Interviewer: The target is a transcriptional regulator from Rhizobium: MNDVGSSRNSLTQKSELEVLAVAAIREHRRLIAADEAVYKEWTRASADPSFSAAVLKSLQDEYVARQKKSEVQQEELSEIIDALGYIPEVPLDKHE

The starting nanobody, numbered sequentially along its chain, is: DVQLVESGGGLVHPGGSLRLSCAASGRTLGTYNVGWFRQAPGKDREFVAAILAFSDTTYYADSVQGRFTISRDNDKNSVYLQMNSLKPEDTAVYYCAAGRAVRRLRSAGSYPYWGRGTQVTVSS

Here is the predicted structure of the unmutated complex.
């Protein structure tokens, strides 16, 4: 009854997984870049005694929250790649 | 879960080049962040370079920026460290490490899996 649909569903599922993987790899790159930006900001503020304890705490909390988000996203991406069976090539963006 | 083996170390003259390899078995390295660390005698282990899972975003210690290049080859389940313009202060045992935490990627504590190390000696 679903034999024809099964074959099409397999091809559609793999195509959908590849689209998800490509998007997730791009999102991973974006998240990591944002994490590094906040880490640099926090490091600079930590070395400057003119910054208040409240500002330092706020930056630290943001960094921790971003790191947690990035770790969850990497685990989700790993699951997509496990289901897909390969890591698709996603070119790095050019400057400009 | 993943076993790592470094290779490619050796003795070179200052200004020379070496390419280190970190080959994995057990699991696919492409789903791991991979870092290179080094330890000279009597010194603390220090971060050298890292390449992130999936994104292939790279990070380098200031002391090696512009001279070393980390890369990944998923077909060979390997990560490489191309070391150019080597200096005597680059002399150390080099270790590759793998993990999935993105927190503190420059810290050895973020990596649960380690290779045995390969010696690099830069000397006249």
């Amino acid at each position: 009854m679903n034999d024809v649909g099964s074959s099409r569903n397999s091809l559609t599922q793999k195509s959908e997984l590849e689209v998800l993987a490509v998007a997730a790899i791009r999102e991973h790159r974006r998240l990591i870049a944002a994490d590094e930006a906040v880490y640099k900001e926090w490091t600079r503020a930590s070395a400057d005694p003119s910054f208040s304890a409240a500002v330092l705490k706020s930056l630290q909390d943001e960094y921790v929250a971003r790191q947690k988000k990035s770790e969850v996203q990497q685990e989700e991406l790993s699951e997509i790649i496990d289901a897909l069976g390969y890591i698709p090539e996603v070119p790095l963006d050019k400057h400009e | 879960d993943v076993q790592l083996v470094e290779s490619g170390g050796g003795l070179v003259h200052p200004g020379g080049s070496l390419r280190l390899s970190c080959a994995a078995s057990g699991r696919t390295l492409g789903t791991y962040n991979v870092g290179w660390f080094r330890q000279a005698p009597g010194k603390d282990r220090e971060f050298v370079a890292a390449i992130l899972a999936f994104s292939d975003t790279t990070y380098y210690a200031d002391s090696v920026q512009g001279r070393f290049t980390i890369s990944r080859d998923n077909d060979k389940n390997s990560v490489y460290l191309q070391m150019n313009s080597l200096k005597p202060e680059d002399t150390a045992v080099y270790y590759c490490a793998a993990g999935r935490a993105v927190r503190r990627l420059r810290s050895a504590g973020s990596y649960p899996y380690w290779g045995r190390g390969t010696q690099v000696t830069v000397s006249s």

Designer: All structures and binding outcomes here are computed, not measured.

Interviewer: The first variant combines Gly30→Val in CDR1 with Arg100→Leu and Arg103→Tyr in CDR3. The starting design has no reliable placement on the target, so their original contacts are unknown. What happens?

Designer: Predicted binding is reduced. This variant cannot be placed reliably either, so contacts offer no explanation.

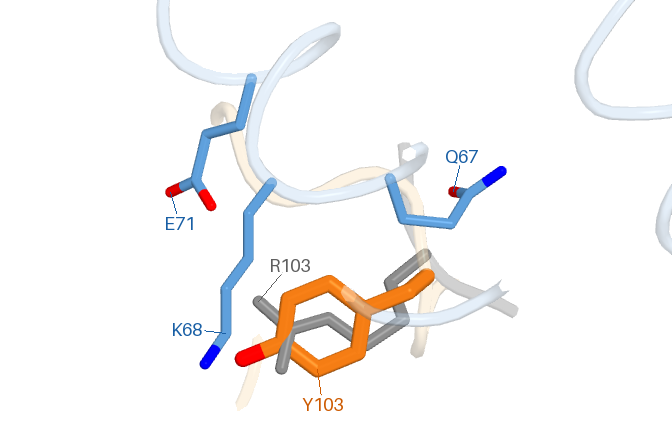
Arg103→Tyr near target Gln67, Lys68 and Glu71, with the old side chain gray, the new one orange and target residues blue. Each close-up shows one of several predicted models, with close polar atoms joined by dashes; some don't hold up in repeat predictions, and the text doesn't count them.

Interviewer: From the same start, what about Arg100→Phe, Val102→Pro and Arg104→Trp, all in CDR3?

Designer: They improve predicted binding, and this variant becomes the parent, the design that further mutations build on. A credible complex appears, with Phe100 lying against the target's Glu71, Gln74, Glu75 and Ser78. Pro102 grazes target Gln67, while Trp104 finds no lasting partner. The ring may cover the carbon portions of those polar helix side chains, but no mutation can take the credit alone.

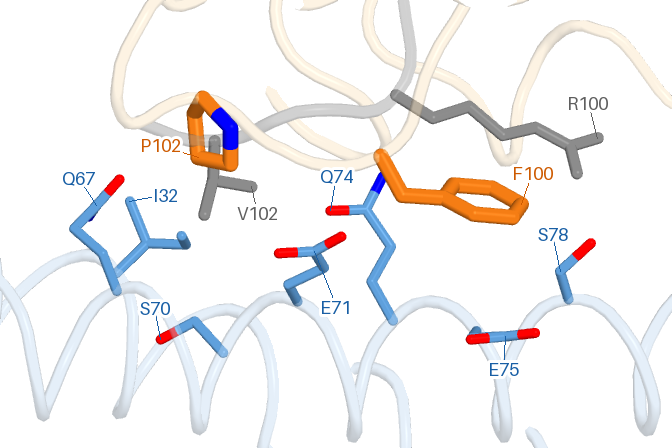
Arg100→Phe and Val102→Pro with target Gln67, Glu71, Gln74, Glu75 and Ser78.

Interviewer: Next come Tyr59→Phe in CDR2, Phe100→Tyr and Ala101→Thr. In the parent, Tyr59 brushes target Glu36, Phe100 covers its helical patch, and Ala101 rests against target Glu71.

Designer: Predicted binding is reduced, and the arrangement becomes uncertain. Any of the three could be responsible.

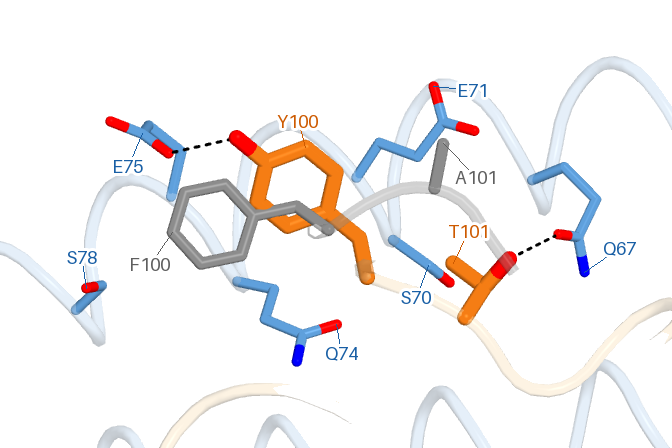
Phe100→Tyr and Ala101→Thr beside target Glu71, Gln74, Glu75 and Ser78.

Interviewer: And Phe100→Tyr alone, against that patch from Glu71 to Ser78?

Designer: That reduces predicted binding sharply, leaving no dependable complex. The only addition is a hydroxyl, which may lack room or lose its water without finding a hydrogen-bond partner.

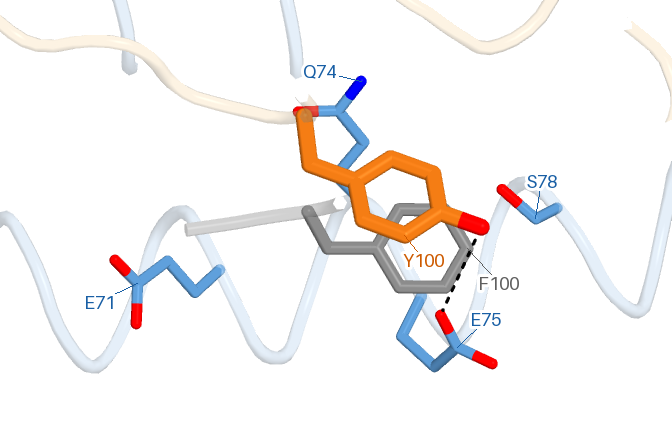
Phe100→Tyr with target Glu71, Gln74, Glu75 and Ser78.

Interviewer: What about Tyr59→Leu, replacing the ring that brushes target Glu36?

Designer: Predicted binding is greatly improved, making this the new parent. Leu59 itself has no stable contact with the target. Elsewhere, the binder's Pro102 settles against target Gln67, while its Arg103 stops packing there. The benefit may be indirect, and the contacts don't explain its size.

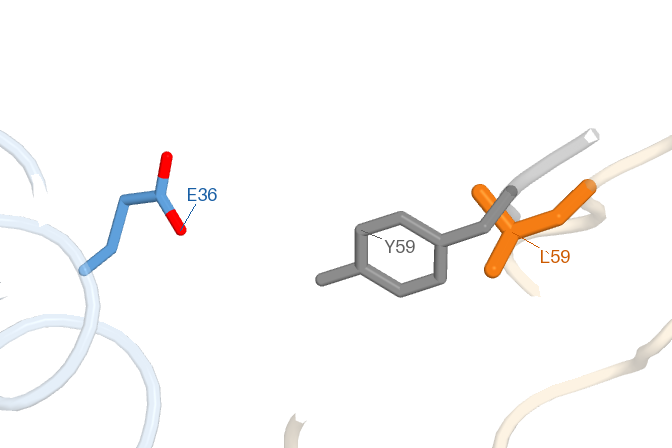
Tyr59→Leu near target Glu36.

Interviewer: The binder's Tyr32, in CDR1, lightly touches target Gln74 and Ser78. How does Tyr32→Phe fare?

Designer: It gives improved predicted binding and is carried forward. Phe32 makes the same light contacts, so the reason is unclear. Perhaps the hydroxyl was costly to shield from water.

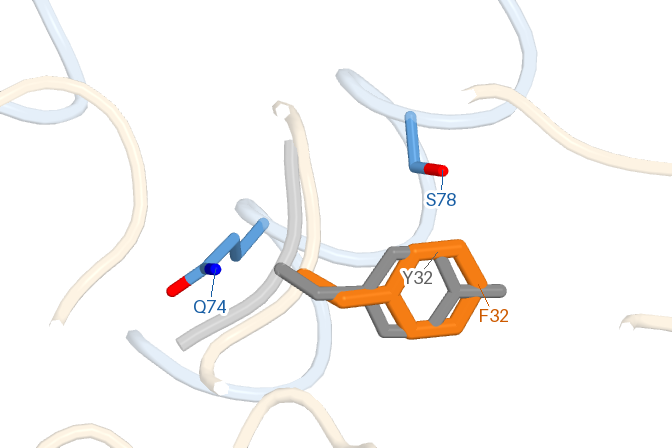
Tyr32→Phe beside target Gln74 and Ser78.

Interviewer: Now Gly30→Phe, Phe100→Lys and Arg103→His. Gly30 skims target Ile87, and Phe100 holds its usual patch. Arg103 forms a salt bridge with target Glu36, lies against Tyr39 and Tyr63, and has a backbone hydrogen bond with Gln67.

Designer: Predicted binding is heavily reduced, with no trustworthy placement. Given the result with tyrosine, I suspect the loss of Phe100, though the other mutations may contribute.

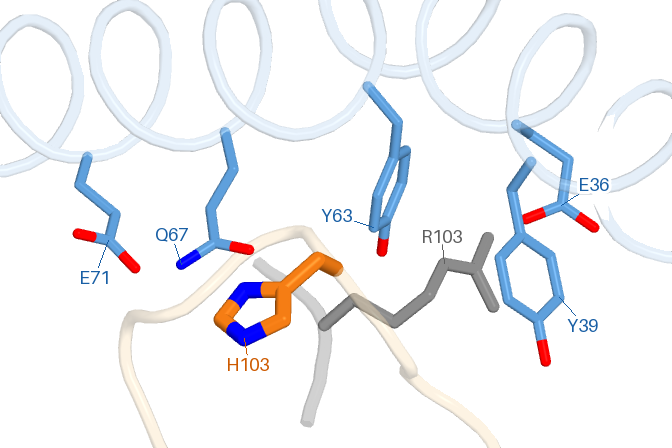
Arg103→His with target Glu36, Tyr39, Tyr63 and Gln67.

Interviewer: Phe100 touches two target glutamates, Glu71 and Glu75. What does Phe100→Arg do by itself?

Designer: Again predicted binding is greatly reduced, and the complex is no longer well defined. Despite its acidic residues, this patch seems to prefer a flat nonpolar ring to a flexible positive side chain.

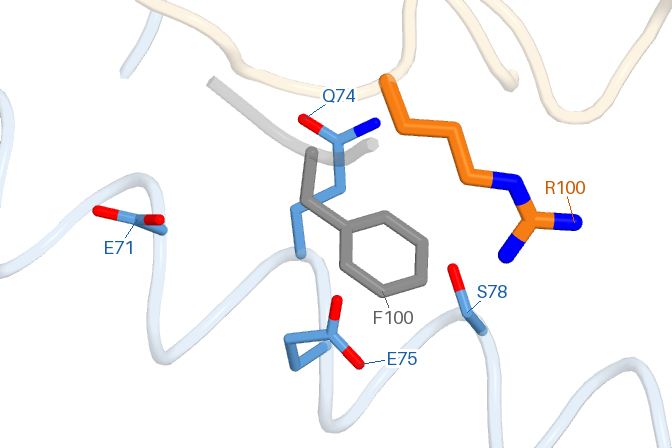
Phe100→Arg among target Glu71, Gln74, Glu75 and Ser78.

Interviewer: Take Phe54→Trp, Phe100→Asn and Pro102→Asp. Phe54, in CDR2, nestles against target Ile25, His28, Leu77 and Ile87. Phe100 sits as before, and Pro102 meets target Ile32, Gln67 and Glu71.

Designer: Together they leave predicted binding much reduced and the placement unresolved. Asparagine removes the ring at 100, aspartate could repel Glu71, and tryptophan might crowd its site, but these effects can't be separated.

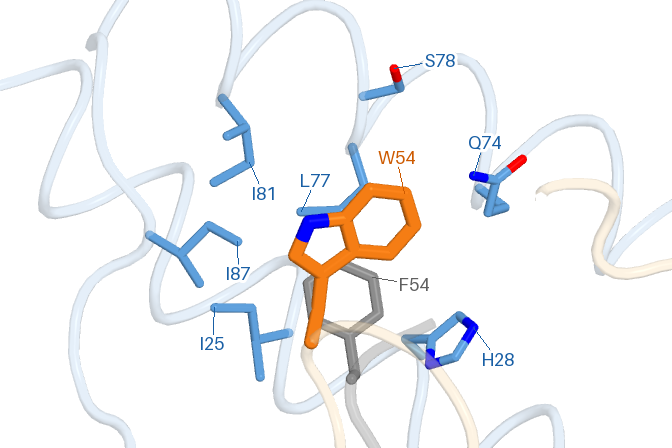
Phe54→Trp surrounded by target Ile25, His28, Leu77 and Ile87.

Interviewer: What of Arg103→Met, at the residue that pairs with target Glu36 and touches Tyr39, Tyr63 and Gln67?

Designer: Predicted binding is essentially unchanged, so the parent stays. Met103 lies against all four and keeps the backbone hydrogen bond with Gln67, although the binder's Pro102 loses its packing there. The salt bridge appears dispensable, at least with a long nonpolar chain in its place.

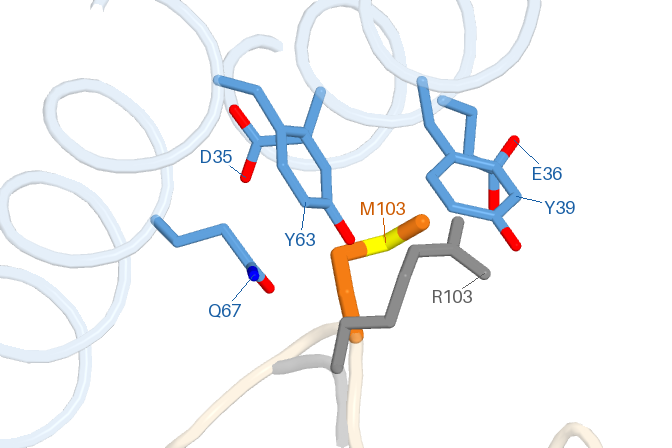
Arg103→Met with target Glu36, Tyr39, Tyr63 and Gln67.

Interviewer: Consider Thr31→Ile, Phe100→Leu and Ala101→Gly. Thr31, in CDR1, hydrogen-bonds to target Ser78, has a backbone hydrogen bond with Gln74, and touches Ile81 and Ile87. Phe100 covers its patch, and Ala101 just reaches target Glu71.

Designer: The result is strongly reduced predicted binding, without a convincing complex. Isoleucine lacks threonine's hydroxyl, leucine offers no flat face, and glycine may loosen CDR3. Any of these could matter.

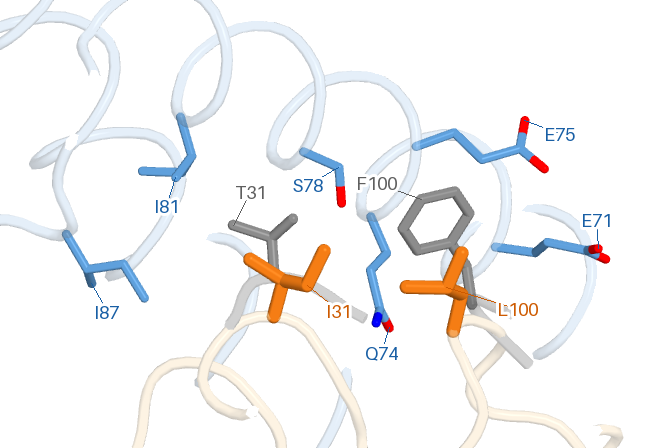
Thr31→Ile and Phe100→Leu near target Glu71, Gln74, Glu75, Ser78, Ile81 and Ile87.

Interviewer: How about Arg27→Tyr, Phe32→Tyr and Phe54→Asn? Arg27, in CDR1, has a salt bridge with target Asp82 and a hydrogen bond to Ser78. Phe32 grazes target Gln74 and Ser78, and Phe54 occupies the site around target Ile25 and Leu77.

Designer: Predicted binding is reduced by a wide margin, and the binder's position becomes doubtful. The variant gives up a charge pair and a nonpolar contact while reversing a helpful mutation, so there may be several causes.

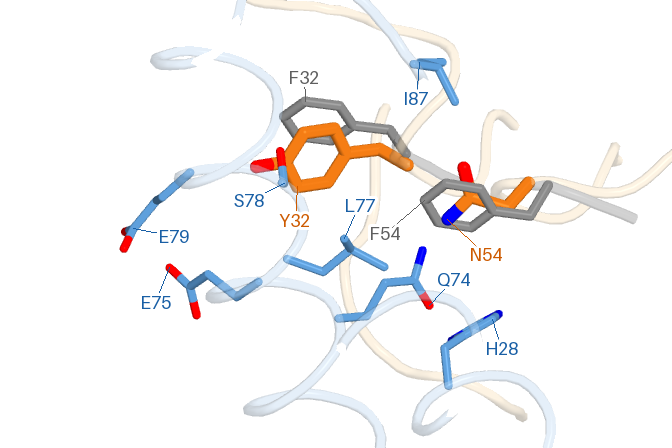
Phe54→Asn and Phe32→Tyr, laid onto the parent's pose, near target His28, Gln74, Leu77, Ser78 and Ile87.

Interviewer: The binder's Ala101 makes only slight contact with target Glu71. What comes of Ala101→Arg?

Designer: It leaves predicted binding about the same and isn't kept. Arg101 forms a salt bridge with Glu71, while the binder's Phe54 loses contact with target Ile87. The two may offset each other, or the charge pair may be worth little in competition with water.

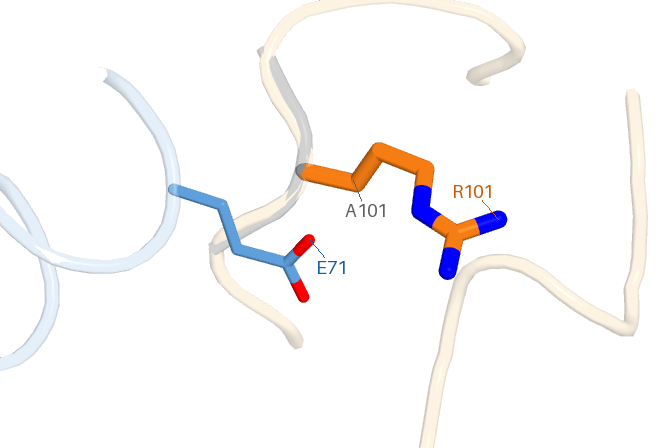
Ala101→Arg beside target Glu71.

Interviewer: And Pro102→Thr, where the proline touches target Ile32, Gln67 and Glu71?

Designer: There is no real change in predicted binding, so proline stays. Thr102 touches target Ile32 and Ser70 and hydrogen-bonds to Gln67, while the binder's Phe54 again loses Ile87. Either compact side chain seems to fit.

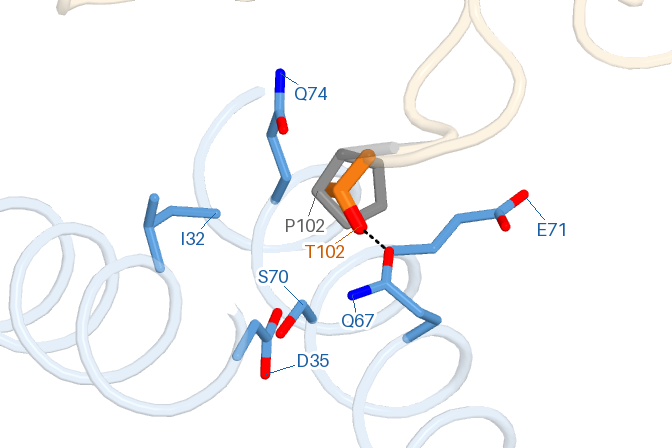
Pro102→Thr with target Ile32, Gln67, Ser70 and Glu71.

Interviewer: Next are Asn33→His, Leu59→Tyr and Arg103→Pro. Asn33, in CDR1, hydrogen-bonds to target Gln74, and Leu59 has no regular partner. Arg103 still engages target Glu36, Tyr39, Tyr63 and Gln67.

Designer: Predicted binding is improved, and all three enter the parent. His33 keeps the hydrogen bond and also presses against Gln74, the restored Tyr59 hydrogen-bonds to Glu36, and Pro103 makes no lasting contact. The binder's Trp104 now packs against target Ile32 and Asp35, its Phe54 gains a backbone hydrogen bond with target Arg29, and its Pro102 leaves Glu71.

Proline may reshape CDR3 to seat the tryptophan, though no mutation is isolated here. Leucine beat tyrosine at 59 earlier, so that preference may depend on the surrounding loops.

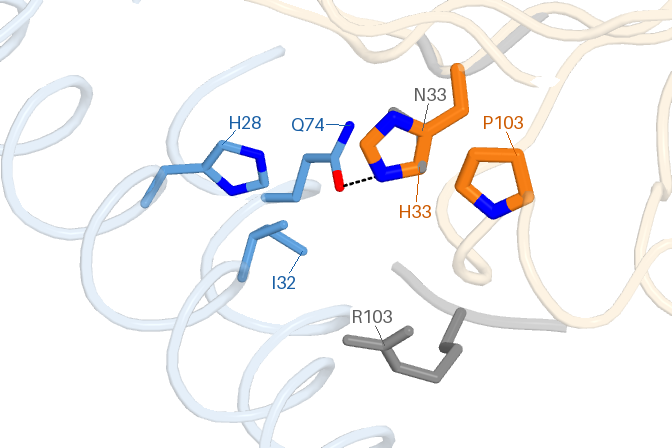
Arg103→Pro and Asn33→His, with the old binder laid onto the new pose, near target His28, Ile32 and Gln74.

Interviewer: What does Phe54→Asn do alone? The phenylalanine contacts target Ile25, His28, Leu77 and Ile87, and has that backbone bond with Arg29.

Designer: Predicted binding is severely reduced. Asn54 retains only His28, and a new backbone hydrogen bond between the binder's Ala53 and that histidine doesn't compensate. A small polar side chain probably leaves this largely hydrophobic site unfilled.

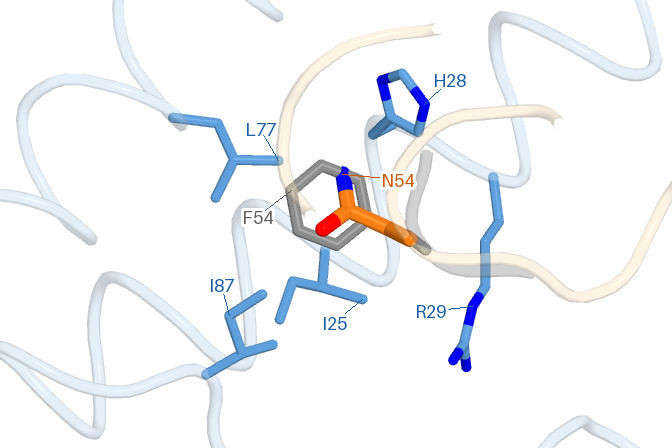
Phe54→Asn with target Ile25, His28, Arg29, Leu77 and Ile87.

Interviewer: What about Gly30→Asp, Tyr59→Phe and Ala101→Glu? Gly30 skims target Ile87, Tyr59 hydrogen-bonds to target Glu36, and Ala101 brushes target Gln67 and Glu71.

Designer: These bring greatly reduced predicted binding and no reliable placement. Adding two negative charges against an acidic surface while removing the hydroxyl at 59 could explain it, but their shares are unknown.

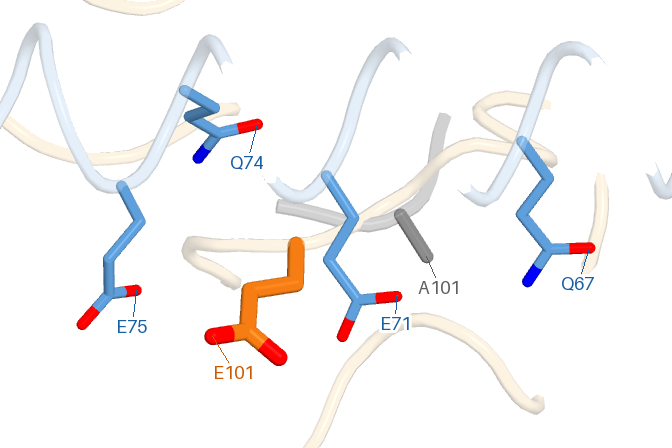
Ala101→Glu near target Gln67, Glu71, Gln74 and Glu75.

Interviewer: Which design is best overall?

Designer: The current parent, carrying Tyr32→Phe, Asn33→His, Arg100→Phe, Val102→Pro, Arg103→Pro and Arg104→Trp. Its predicted binding is greatly improved over the start, and its interface is modelled with confidence. Its sequence is: DVQLVESGGGLVHPGGSLRLSCAASGRTLGTFHVGWFRQAPGKDREFVAAILAFSDTTYYADSVQGRFTISRDNDKNSVYLQMNSLKPEDTAVYYCAAGFAPPWLRSAGSYPYWGRGTQVTVSS

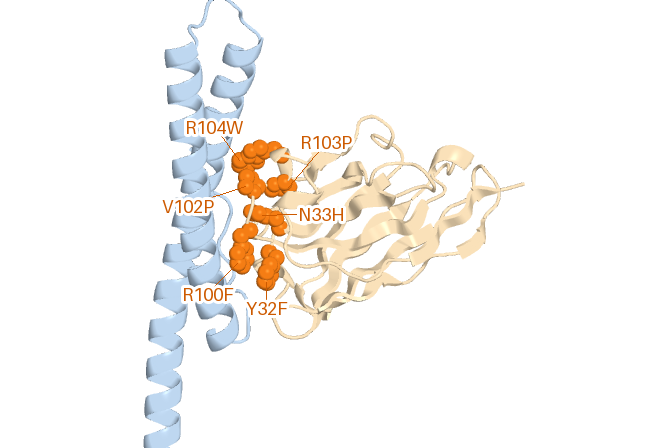
The final complex, with the target pale blue, the binder pale orange and side chains that differ from the start as orange spheres.

Interviewer: What does this target want from a binder?

Designer: The predictions most clearly favor two phenylalanines: Phe100 against target Glu71, Gln74, Glu75 and Ser78, and Phe54 against target Ile25, His28, Leu77 and Ile87. They also prefer phenylalanine to tyrosine at binder position 32.

Other contacts are modelled but not tested individually. The binder's Trp104 spans target Ile32, Asp35, Glu36, Tyr39 and Tyr63, hydrogen-bonding to the last, and its Leu105 also touches Tyr39. Polar side chains supply the hydrogen bonds elsewhere: binder Arg27, Thr28 and Thr31 engage target Ser78 and Asp82, His33 meets Gln74, and Tyr59 meets Glu36.

Binder position 102 accepts proline or threonine, and salt bridges from 101 or 103 bring no clear predicted advantage. The predictions argue against a hydroxyl or positive charge at 100, a small polar residue at 54 and, less certainly, added negative charge near the target's glutamates.